# An antibody Fv against a Lar-family restriction alleviation protein

A phenylalanine sits on a loop rich in glycine and aspartate in this Lar-family restriction alleviation protein, just ahead of a helical stretch. That loop and helix, with a lysine-bearing segment near the amino terminus, make up much of the site addressed here by an antibody Fv. All structures and binding outcomes below come from computation, and none has been measured.

Target sequence: MTTRRILLKPNDKIRPCPKCGQNTEFTIHSAQVAEDLCEVWAECKCGHEPDSGDRFEDVFGGVDDGNVQVALSCWNDAFASA

Starting design: VH: QVQLVQSGAEVKKPGSSVKVSCKASGGTLINSQVSWVRQAPGQGLEWMGWIFALLDWTNYAQKFQGRVIITADESSNTAYMELNSLKSEDTAVYYCAKGGRRLVRGRPRPGFYVLDIWGQGTMVTVSS VL: DIVLTQTPLSLPVSLGDQASISCRSSQSLLNSREKNTLHWYLQKPGQSPKLLIYKVSKRASGVPDRFSGSGSGTDFTLKISRVEAEDLGVYFCSQETRYYPATFGAGTKLELK

Co-folded model of the target and the binder:
Amino acid sequence: MTTRRILLKPNDKIRPCPKCGQNTEFTIHSAQVAEDLCEVWAECKCGHEPDSGDRFEDVFGGVDDGNVQVALSCWNDAFASA
Amino acid sequence: QVQLVQSGAEVKKPGSSVKVSCKASGGTLINSQVSWVRQAPGQGLEWMGWIFALLDWTNYAQKFQGRVIITADESSNTAYMELNSLKSEDTAVYYCAKGGRRLVRGRPRPGFYVLDIWGQGTMVTVSS
Amino acid sequence: DIVLTQTPLSLPVSLGDQASISCRSSQSLLNSREKNTLHWYLQKPGQSPKLLIYKVSKRASGVPDRFSGSGSGTDFTLKISRVEAEDLGVYFCSQETRYYPATFGAGTKLELK
Repeated sequence: MTTRRILLKPNDKIRPCPKCGQNTEFTIHSAQVAEDLCEVWAECKCGHEPDSGDRFEDVFGGVDDGNVQVALSCWNDAFASA
Repeated sequence: QVQLVQSGAEVKKPGSSVKVSCKASGGTLINSQVSWVRQAPGQGLEWMGWIFALLDWTNYAQKFQGRVIITADESSNTAYMELNSLKSEDTAVYYCAKGGRRLVRGRPRPGFYVLDIWGQGTMVTVSS
Repeated sequence: DIVLTQTPLSLPVSLGDQASISCRSSQSLLNSREKNTLHWYLQKPGQSPKLLIYKVSKRASGVPDRFSGSGSGTDFTLKISRVEAEDLGVYFCSQETRYYPATFGAGTKLELK
């Protein structure tokens, strides 16, 4: 499992955490979950994170800039309809 | 079904600038990379750069570094590509394009790697 | 930058023929974290490019099964088992990663004899 801390400027683009309401401080995770599959997701500083079904899945893991982008995109998708 | 609609054709003089718009409907631009690709008459496709508006991150092809500015406006759901110091060689159709959403195990996921949603293209002609 | 070389540049066919288009990469697409990120687009006259095949062999939505892609590393192939009139146009291979600039092959024009 690989992680990267991300601190964002104040914004109205990232959906607020449904648990604590903040949207600027995240830990990006990457974990291999099967032979050819990694999950990539954002965790709020309060510990809230999307369910496994709402995470990005790809054959590549890691916490590079590309995977930060997909993790935060998936964060927004997971909480857009709440 | 996201659609990308671009601004109309432009005729420009050498040394001037052009700014092409790309408005999305049926979905938001800010959750994905938006790429700009051009095609000179009778030629192949040339990637210019992308923007990821959620983080205001950009990446430009080395050929265009210093001449291209890619921006996005969340409130209008529109991306922009500005090309400065135009030359006759910049005569081309300019496309915006993005990855669509893909089903992975029955769930929609971002398509960051491929360009499956394209604007209709904007002809920019640079002539004296 | 990665250079993609397509052959042939023009491919005259009769309807019903099998067609085969080659794309060769100047660097192995196995050398990056994102392996084999090679895609194929079709551009019909007067239209925007459309995604046909992604990640070597996966057909985009609505693409008929007469289109198939194969290859790995440096050598990739697009095949059309039975060419139909709607298949005519220019085919581009493309590669992209989150680290490398996207690049395109010069295109292969599939046209009637």

Residues are numbered sequentially along each chain, not by an antibody convention. Each round makes its substitutions in the running best, initially the starting design, and is compared with it.

## Round 1: heavy-chain Ala53Gln and light-chain Arg98Phe

Heavy-chain Ala53, in CDR-H2, forms a backbone hydrogen bond with target Lys13. Light-chain Arg98, in CDR-L3, lies against target Gly66 and hydrogen-bonds to Asn67. With glutamine and phenylalanine in their places, the variant is a poorer predicted binder and is set aside. It has no reliable modelled pose, and this round cannot apportion the loss between the substitutions.

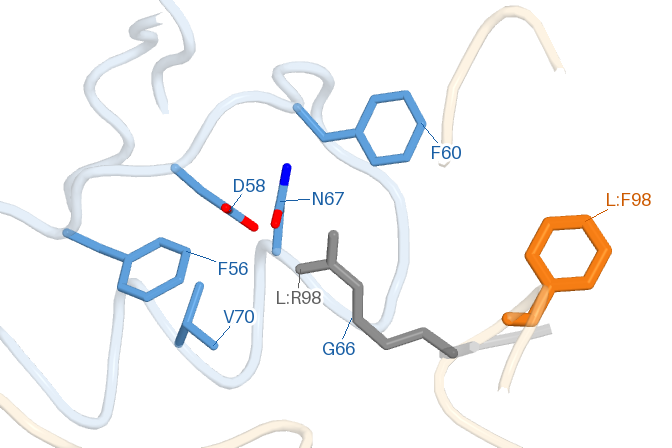
Light-chain Arg98Phe, overlaid on the earlier pose near target Gly66 and Asn67, with the old side chain gray, the new one orange and target residues blue. The close-ups each come from a single predicted structure, whose polar contacts are dashed; a bond that most other predictions lack is treated as absent in the text.

## Round 2: light-chain Arg33Tyr

In CDR-L1, Arg33 rests on target Phe60, hydrogen-bonds to the Gly61 backbone and forms a salt bridge with Asp64. Tyrosine makes a poorer predicted binder, so arginine stays. The variant's placement is uncertain, though a rigid ring may suit this loop less well than a long, flexible cation.

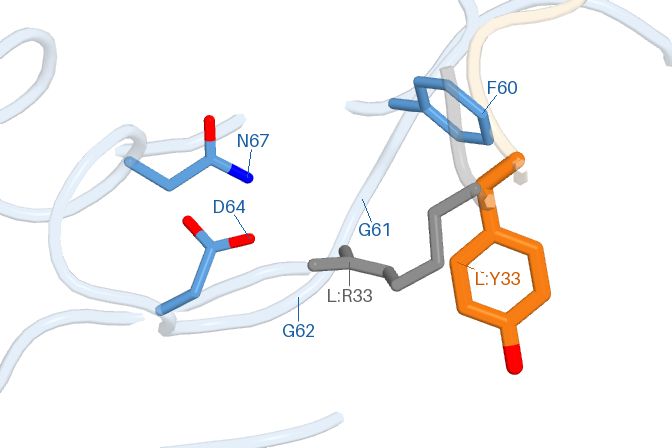
Light-chain Arg33Tyr, overlaid on the earlier pose beside target Phe60, Gly61 and Asp64.

## Round 3: light-chain Arg98Phe

The arginine that meets target Gly66 and Asn67 now changes alone. The result is a far poorer predicted binder and is discarded. No dependable pose emerges. Phenylalanine cannot hydrogen-bond to Asn67, and in this design its ring may find nothing to compensate.

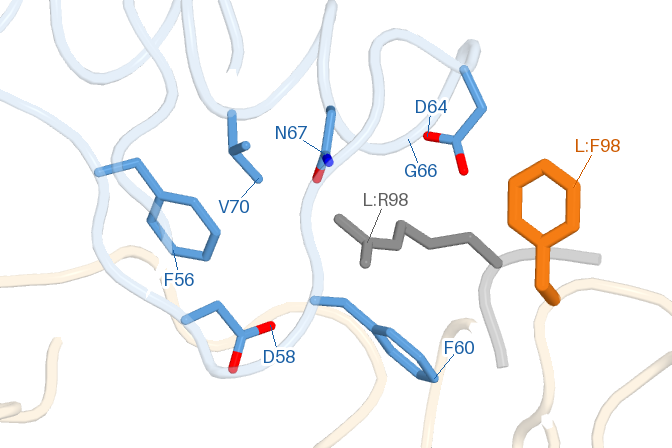
Light-chain Arg98Phe, overlaid on the earlier pose among target Asp58, Gly66 and Asn67.

## Round 4: heavy-chain Tyr113Gly and light-chain Ser32Arg

Neither Tyr113, in CDR-H3, nor Ser32, in CDR-L1, touches the target consistently. The variant is a comparable predicted binder, and the running best stands. The new residues also lack steady contacts, which probably explains the indifference, although heavy-chain Leu54 picks up target Asn76.

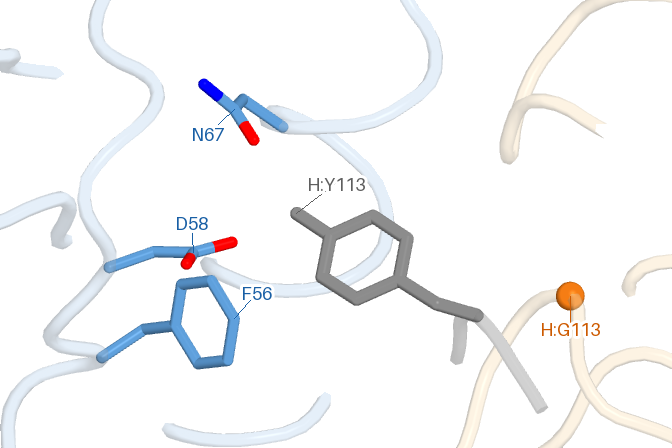
Heavy-chain Tyr113Gly near target Phe56, Asp58 and Asn67.

## Round 5: light-chain Ser32Lys and Arg33Lys

Ser32 has no steady partner, whereas Arg33 engages target Phe60, Gly61 and Asp64. Predicted binding is about the same with both lysines, and they are not adopted. Lys32 only grazes Phe60, Lys33 disengages, and heavy-chain Ile30 leaves target Lys13. Light-chain Lys35 settles on Phe60, however, suggesting that CDR-L1 can cover this ring in alternative ways.

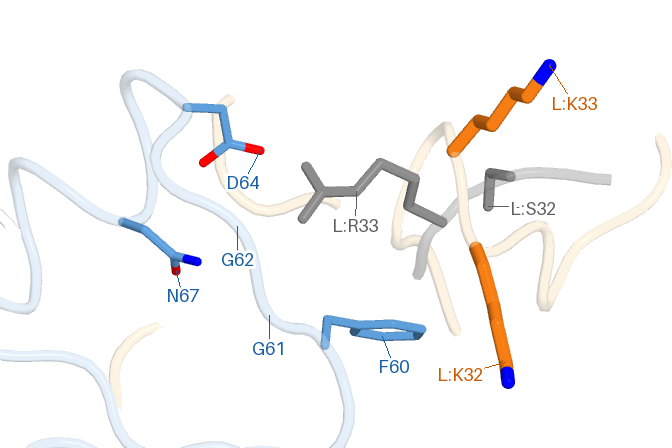
Light-chain Ser32Lys and Arg33Lys beside target Phe60, Gly61 and Asp64.

## Round 6: heavy-chain Ala53Gln

The alanine whose backbone bonds to target Lys13 is replaced on its own. Glutamine yields a poorer predicted binder and is dropped. The pose is unresolved, but a longer side chain could hinder the close approach that a backbone hydrogen bond requires.

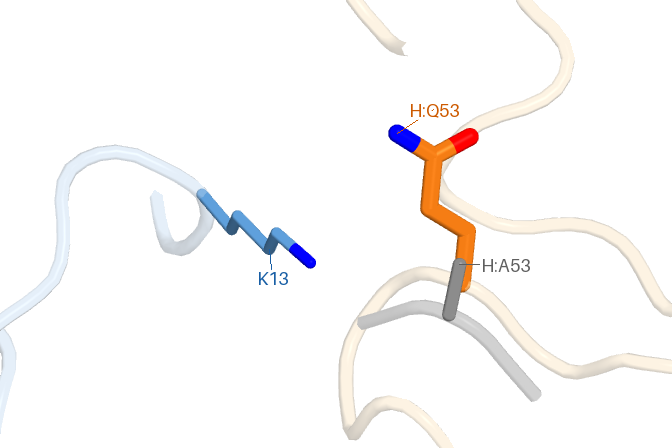
Heavy-chain Ala53Gln next to target Lys13.

## Round 7: heavy-chain Trp57Glu

Trp57, in CDR-H2, lies across target Asp65, Val68 and Gln69 on the helix. The glutamate variant is a far better predicted binder and becomes the running best. Glu57 hydrogen-bonds to Gln69, while heavy-chain Leu54 gains a backbone hydrogen bond to target Asn11 and light-chain Tyr99 shifts its packing from target Asp64 to Asp65. Exchanging a bulky indole for a hydrogen-bond acceptor probably lets the neighboring loops seat more comfortably.

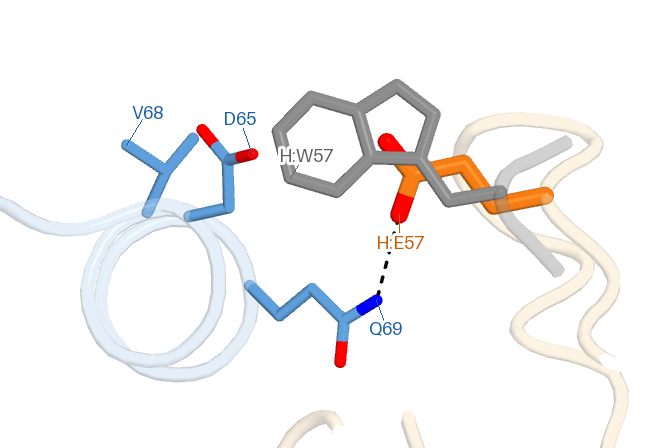
Heavy-chain Trp57Glu against target Asp65, Val68 and Gln69.

## Round 8: light-chain Tyr99Glu

Tyr99, in CDR-L3, now covers target Asp65, Gly66 and Gln69. Glutamate gives neither a better nor a poorer predicted binder, and tyrosine is retained. Glu99 sits near the like charge of target Asp64, light-chain Arg33 gains packing on that aspartate, and heavy-chain Pro110 leaves target Phe56. These contacts do not readily explain why the change costs so little.

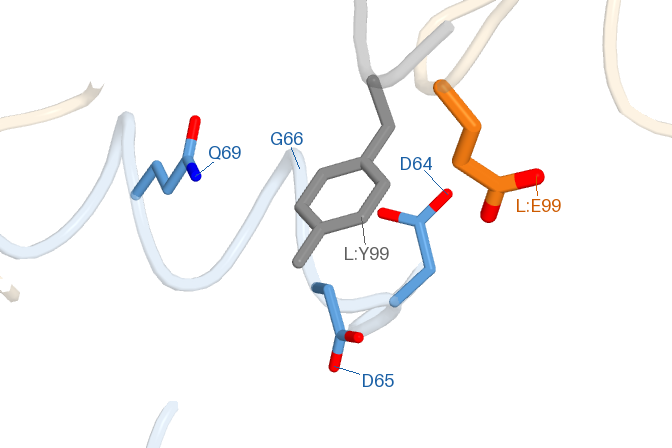
Light-chain Tyr99Glu near target Asp64, Asp65, Gly66 and Gln69.

## Round 9: heavy-chain Phe112Tyr

In CDR-H3, Phe112 rests on target Val70 and Ser73. Adding a hydroxyl produces a similar predicted binder, leaving the running best unchanged. Tyr112 lies against target Asp58 instead. Heavy-chain Arg107 gains a salt bridge to target Asp54 as heavy-chain Arg109 loses one to target Glu57, so the loop seems to trade one arrangement for an equivalent one.

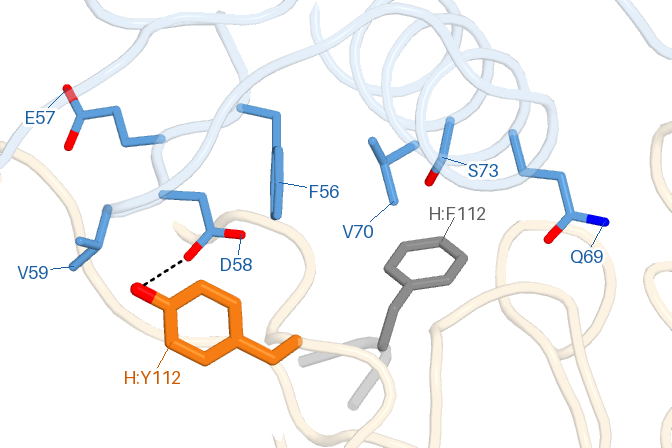
Heavy-chain Phe112Tyr among target Asp58, Val70 and Ser73.

## Round 10: heavy-chain Tyr113Phe and light-chain Arg98Phe

In the running best, Tyr113 touches target Phe56, and Arg98 forms a salt bridge with target Asp58 and a hydrogen bond with Asn67. This pair gives a better predicted binder, and both substitutions are carried forward. Phe113 lies on target Gly66 and Val70, Phe98 lies on Asp65 and Gly66, and light-chain Arg33 gains packing on Asp64.

Glycine leaves the helix backbone exposed, which may offer the rings a flat resting place. Neither substitution can take the credit alone. Arg98Phe was costly in round 3, so its effect apparently depends on heavy-chain Glu57, Phe113 or both.

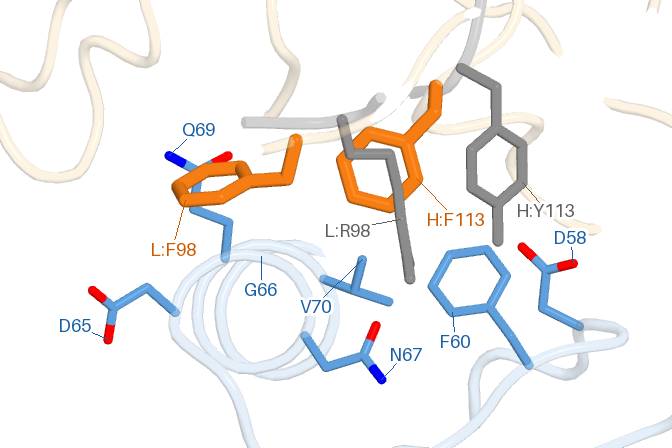
Light-chain Arg98Phe and heavy-chain Tyr113Phe around target Asp65, Gly66 and Val70.

## Round 11: heavy-chain Leu54Ile

Leu54, in CDR-H2, nestles among target Lys13, Ile14, Leu72 and Asn76, with its backbone bonded to Asn11. Its isomer is a far poorer predicted binder and is rejected. Ile54 keeps only the contact with Ile14. Branching closer to the backbone presumably prevents the same reach, so shape appears to matter as well as hydrophobicity.

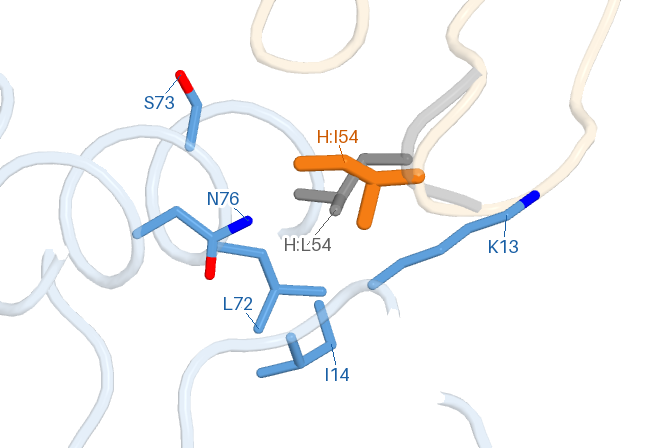
Heavy-chain Leu54Ile among target Lys13, Ile14, Leu72 and Asn76.

## Round 12: heavy-chain Leu55Phe

The adjacent Leu55 meets target Leu8 and Leu72. Phenylalanine here makes a much poorer predicted binder, and leucine remains. The variant cannot be placed with confidence; the ring may be too large or rigid for this aliphatic patch.

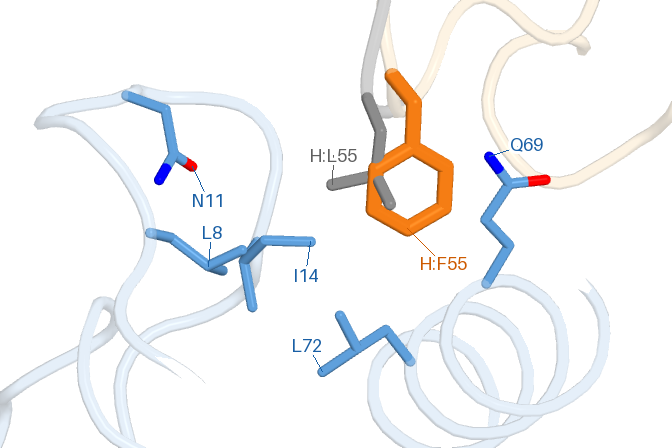
Heavy-chain Leu55Phe near target Leu8 and Leu72.

## Round 13: heavy-chain Asn31Tyr

Asn31, in CDR-H1, hydrogen-bonds to target Asn76 and Asp77, packs against Asn76 and makes a backbone hydrogen bond with Ser73. The tyrosine variant, a far poorer predicted binder, is not kept. Tyr31 preserves the Ser73 and Asn76 contacts but loses Asp77. Despite some gains elsewhere, heavy-chain Ile30 leaves target Lys13, and heavy-chain Leu54 loses Asn11 and Asn76. The larger side chain probably disturbs its neighbors as well as the polar network.

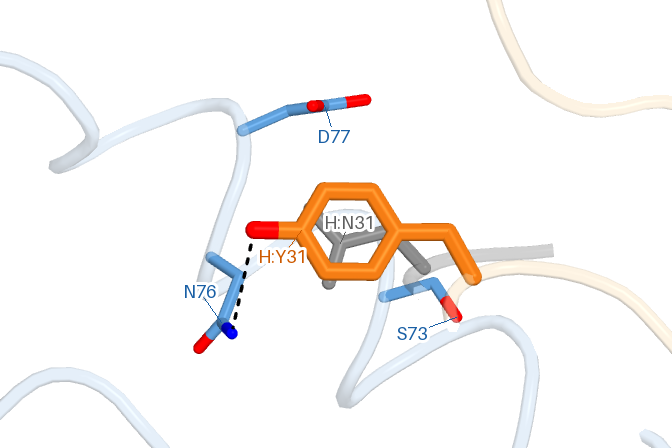
Heavy-chain Asn31Tyr beside target Ser73, Asn76 and Asp77.

## Round 14: heavy-chain Leu55Ser

The leucine touching target Leu8 and Leu72 is exchanged for a small polar residue. This is a far poorer predicted binder, so the running best holds. No trustworthy pose is found. Together with round 12, the result suggests that the patch needs a medium-sized nonpolar partner.

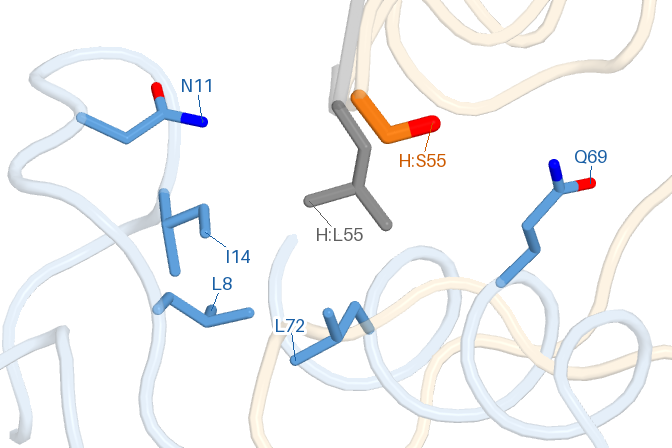
Heavy-chain Leu55Ser, overlaid on the earlier pose near target Leu8 and Leu72.

## Round 15: heavy-chain Asn31Leu and Phe112Leu

Asn31 bonds to target Ser73, Asn76 and Asp77, while Phe112 now spans target Phe56, Gln69, Val70 and Ser73. With leucine at both positions, the design is a much poorer predicted binder and is abandoned. Its pose is uncertain. Lost side-chain hydrogen bonds, lost aromatic surface or both could be responsible.

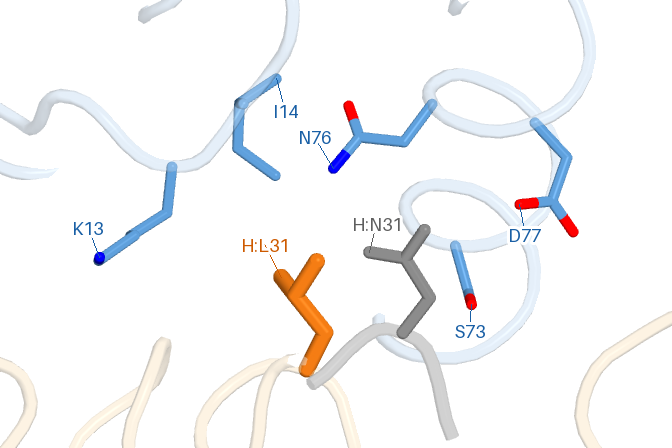
Heavy-chain Asn31Leu near target Ser73, Asn76 and Asp77.

## Round 16: heavy-chain Phe113Asn

Phe113 covers target Gly66 and Val70. Asparagine gives a far poorer predicted binder and goes no further. Asn113 has no steady contact, and heavy-chain Leu54 loses its bond to target Asn11. Glycine was tolerated here in round 4, when the position was idle; the ring seems to matter once it rests on the helix.

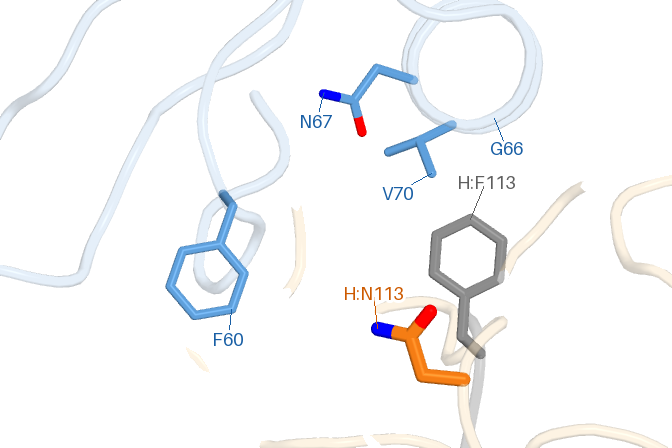
Heavy-chain Phe113Asn near target Gly66 and Val70.

## Round 17: heavy-chain Gln33His

Gln33, in CDR-H1, hydrogen-bonds to target Gln69. The histidine variant is a poorer predicted binder, and glutamine stays. His33 keeps the bond and light-chain Tyr99 gains one to target Asp64, but heavy-chain Phe113 loses Gly66. The stiffer imidazole may satisfy Gln69 at the expense of nearby packing.

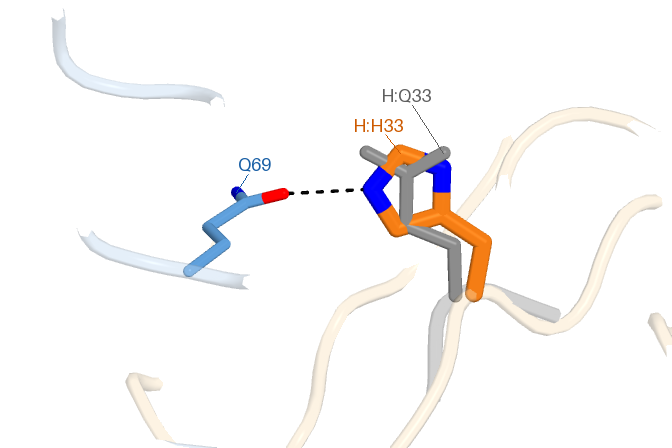
Heavy-chain Gln33His facing target Gln69.

## Round 18: light-chain Glu34Gly

Glu34, in CDR-L1, initially touched target Phe60 but has no steady contact in the running best. Glycine makes a better predicted binder and is adopted. Gly34 has no steady contact either, yet light-chain Asn31 gains packing on Phe60 and light-chain Arg33 on Gly61. Meanwhile heavy-chain Arg109 releases target Gly53 and Glu57, and heavy-chain Pro110 leaves Phe56. Added flexibility, or the removal of negative charge near an acidic surface, may help CDR-L1 close around Phe60.

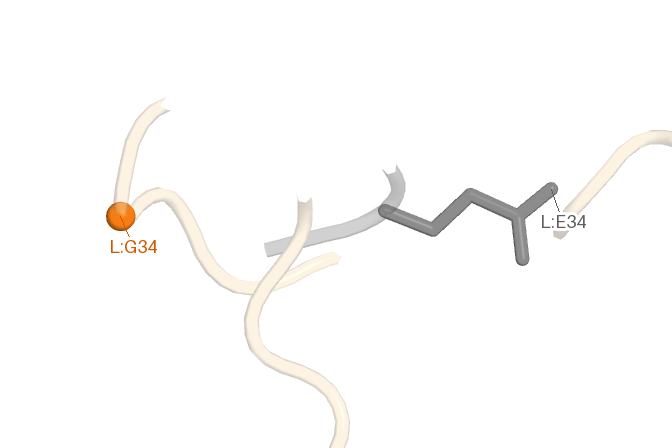
Light-chain Glu34Gly, with the old binder overlaid on the new pose and no target residue near enough to draw.

## The resulting design

The round 18 design is the best overall. It carries heavy-chain Trp57Glu and Tyr113Phe with light-chain Glu34Gly and Arg98Phe, and is a far better predicted binder than the start, with a confidently modelled interface.

Final design: VH: QVQLVQSGAEVKKPGSSVKVSCKASGGTLINSQVSWVRQAPGQGLEWMGWIFALLDETNYAQKFQGRVIITADESSNTAYMELNSLKSEDTAVYYCAKGGRRLVRGRPRPGFFVLDIWGQGTMVTVSS VL: DIVLTQTPLSLPVSLGDQASISCRSSQSLLNSRGKNTLHWYLQKPGQSPKLLIYKVSKRASGVPDRFSGSGSGTDFTLKISRVEAEDLGVYFCSQETFYYPATFGAGTKLELK

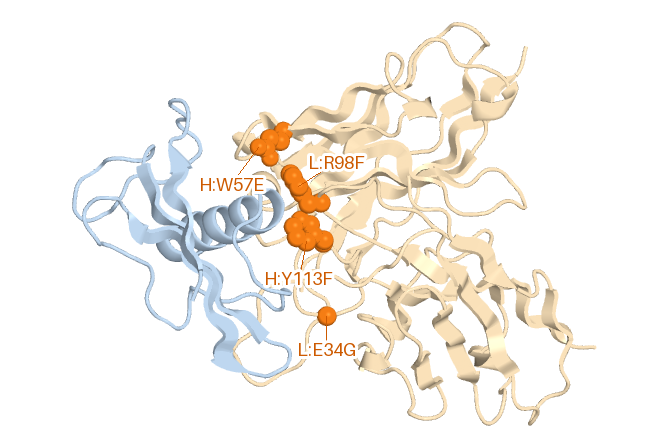
The whole final complex, with the target pale blue, the binder pale orange and side chains that differ from the start as orange spheres.

## What the target wants

The predictions favor a closely fitted CDR-H2: small heavy-chain Ala53 beside target Lys13, Leu54 against Ile14 and Leu72, and Leu55 against Leu8 and Leu72. Along the target helix they favor heavy-chain Asn31 for Ser73, Asn76 and Asp77, and heavy-chain Gln33 and Glu57 as hydrogen-bond partners for Gln69.

Aromatic rings suit the surface around target Gly66 and Val70. These come from heavy-chain Phe112 and Phe113 and light-chain Phe98, the last favored only alongside heavy-chain Glu57 and Phe113. Target Phe60 is modelled as enclosed by a flexible, basic light-chain surface, with glycine at position 34, Arg33 on the ring, and Lys35, Lys55 and Lys58 pairing with target Asp36 and Asp58.

In the heavy chain, the predictions argue against glutamine at 53, isoleucine at 54, phenylalanine or serine at 55, tryptophan at 57, tyrosine at 31, histidine at 33 and asparagine at an engaged 113. In the light chain they disfavor tyrosine at 33, and phenylalanine at 98 without its supporting changes.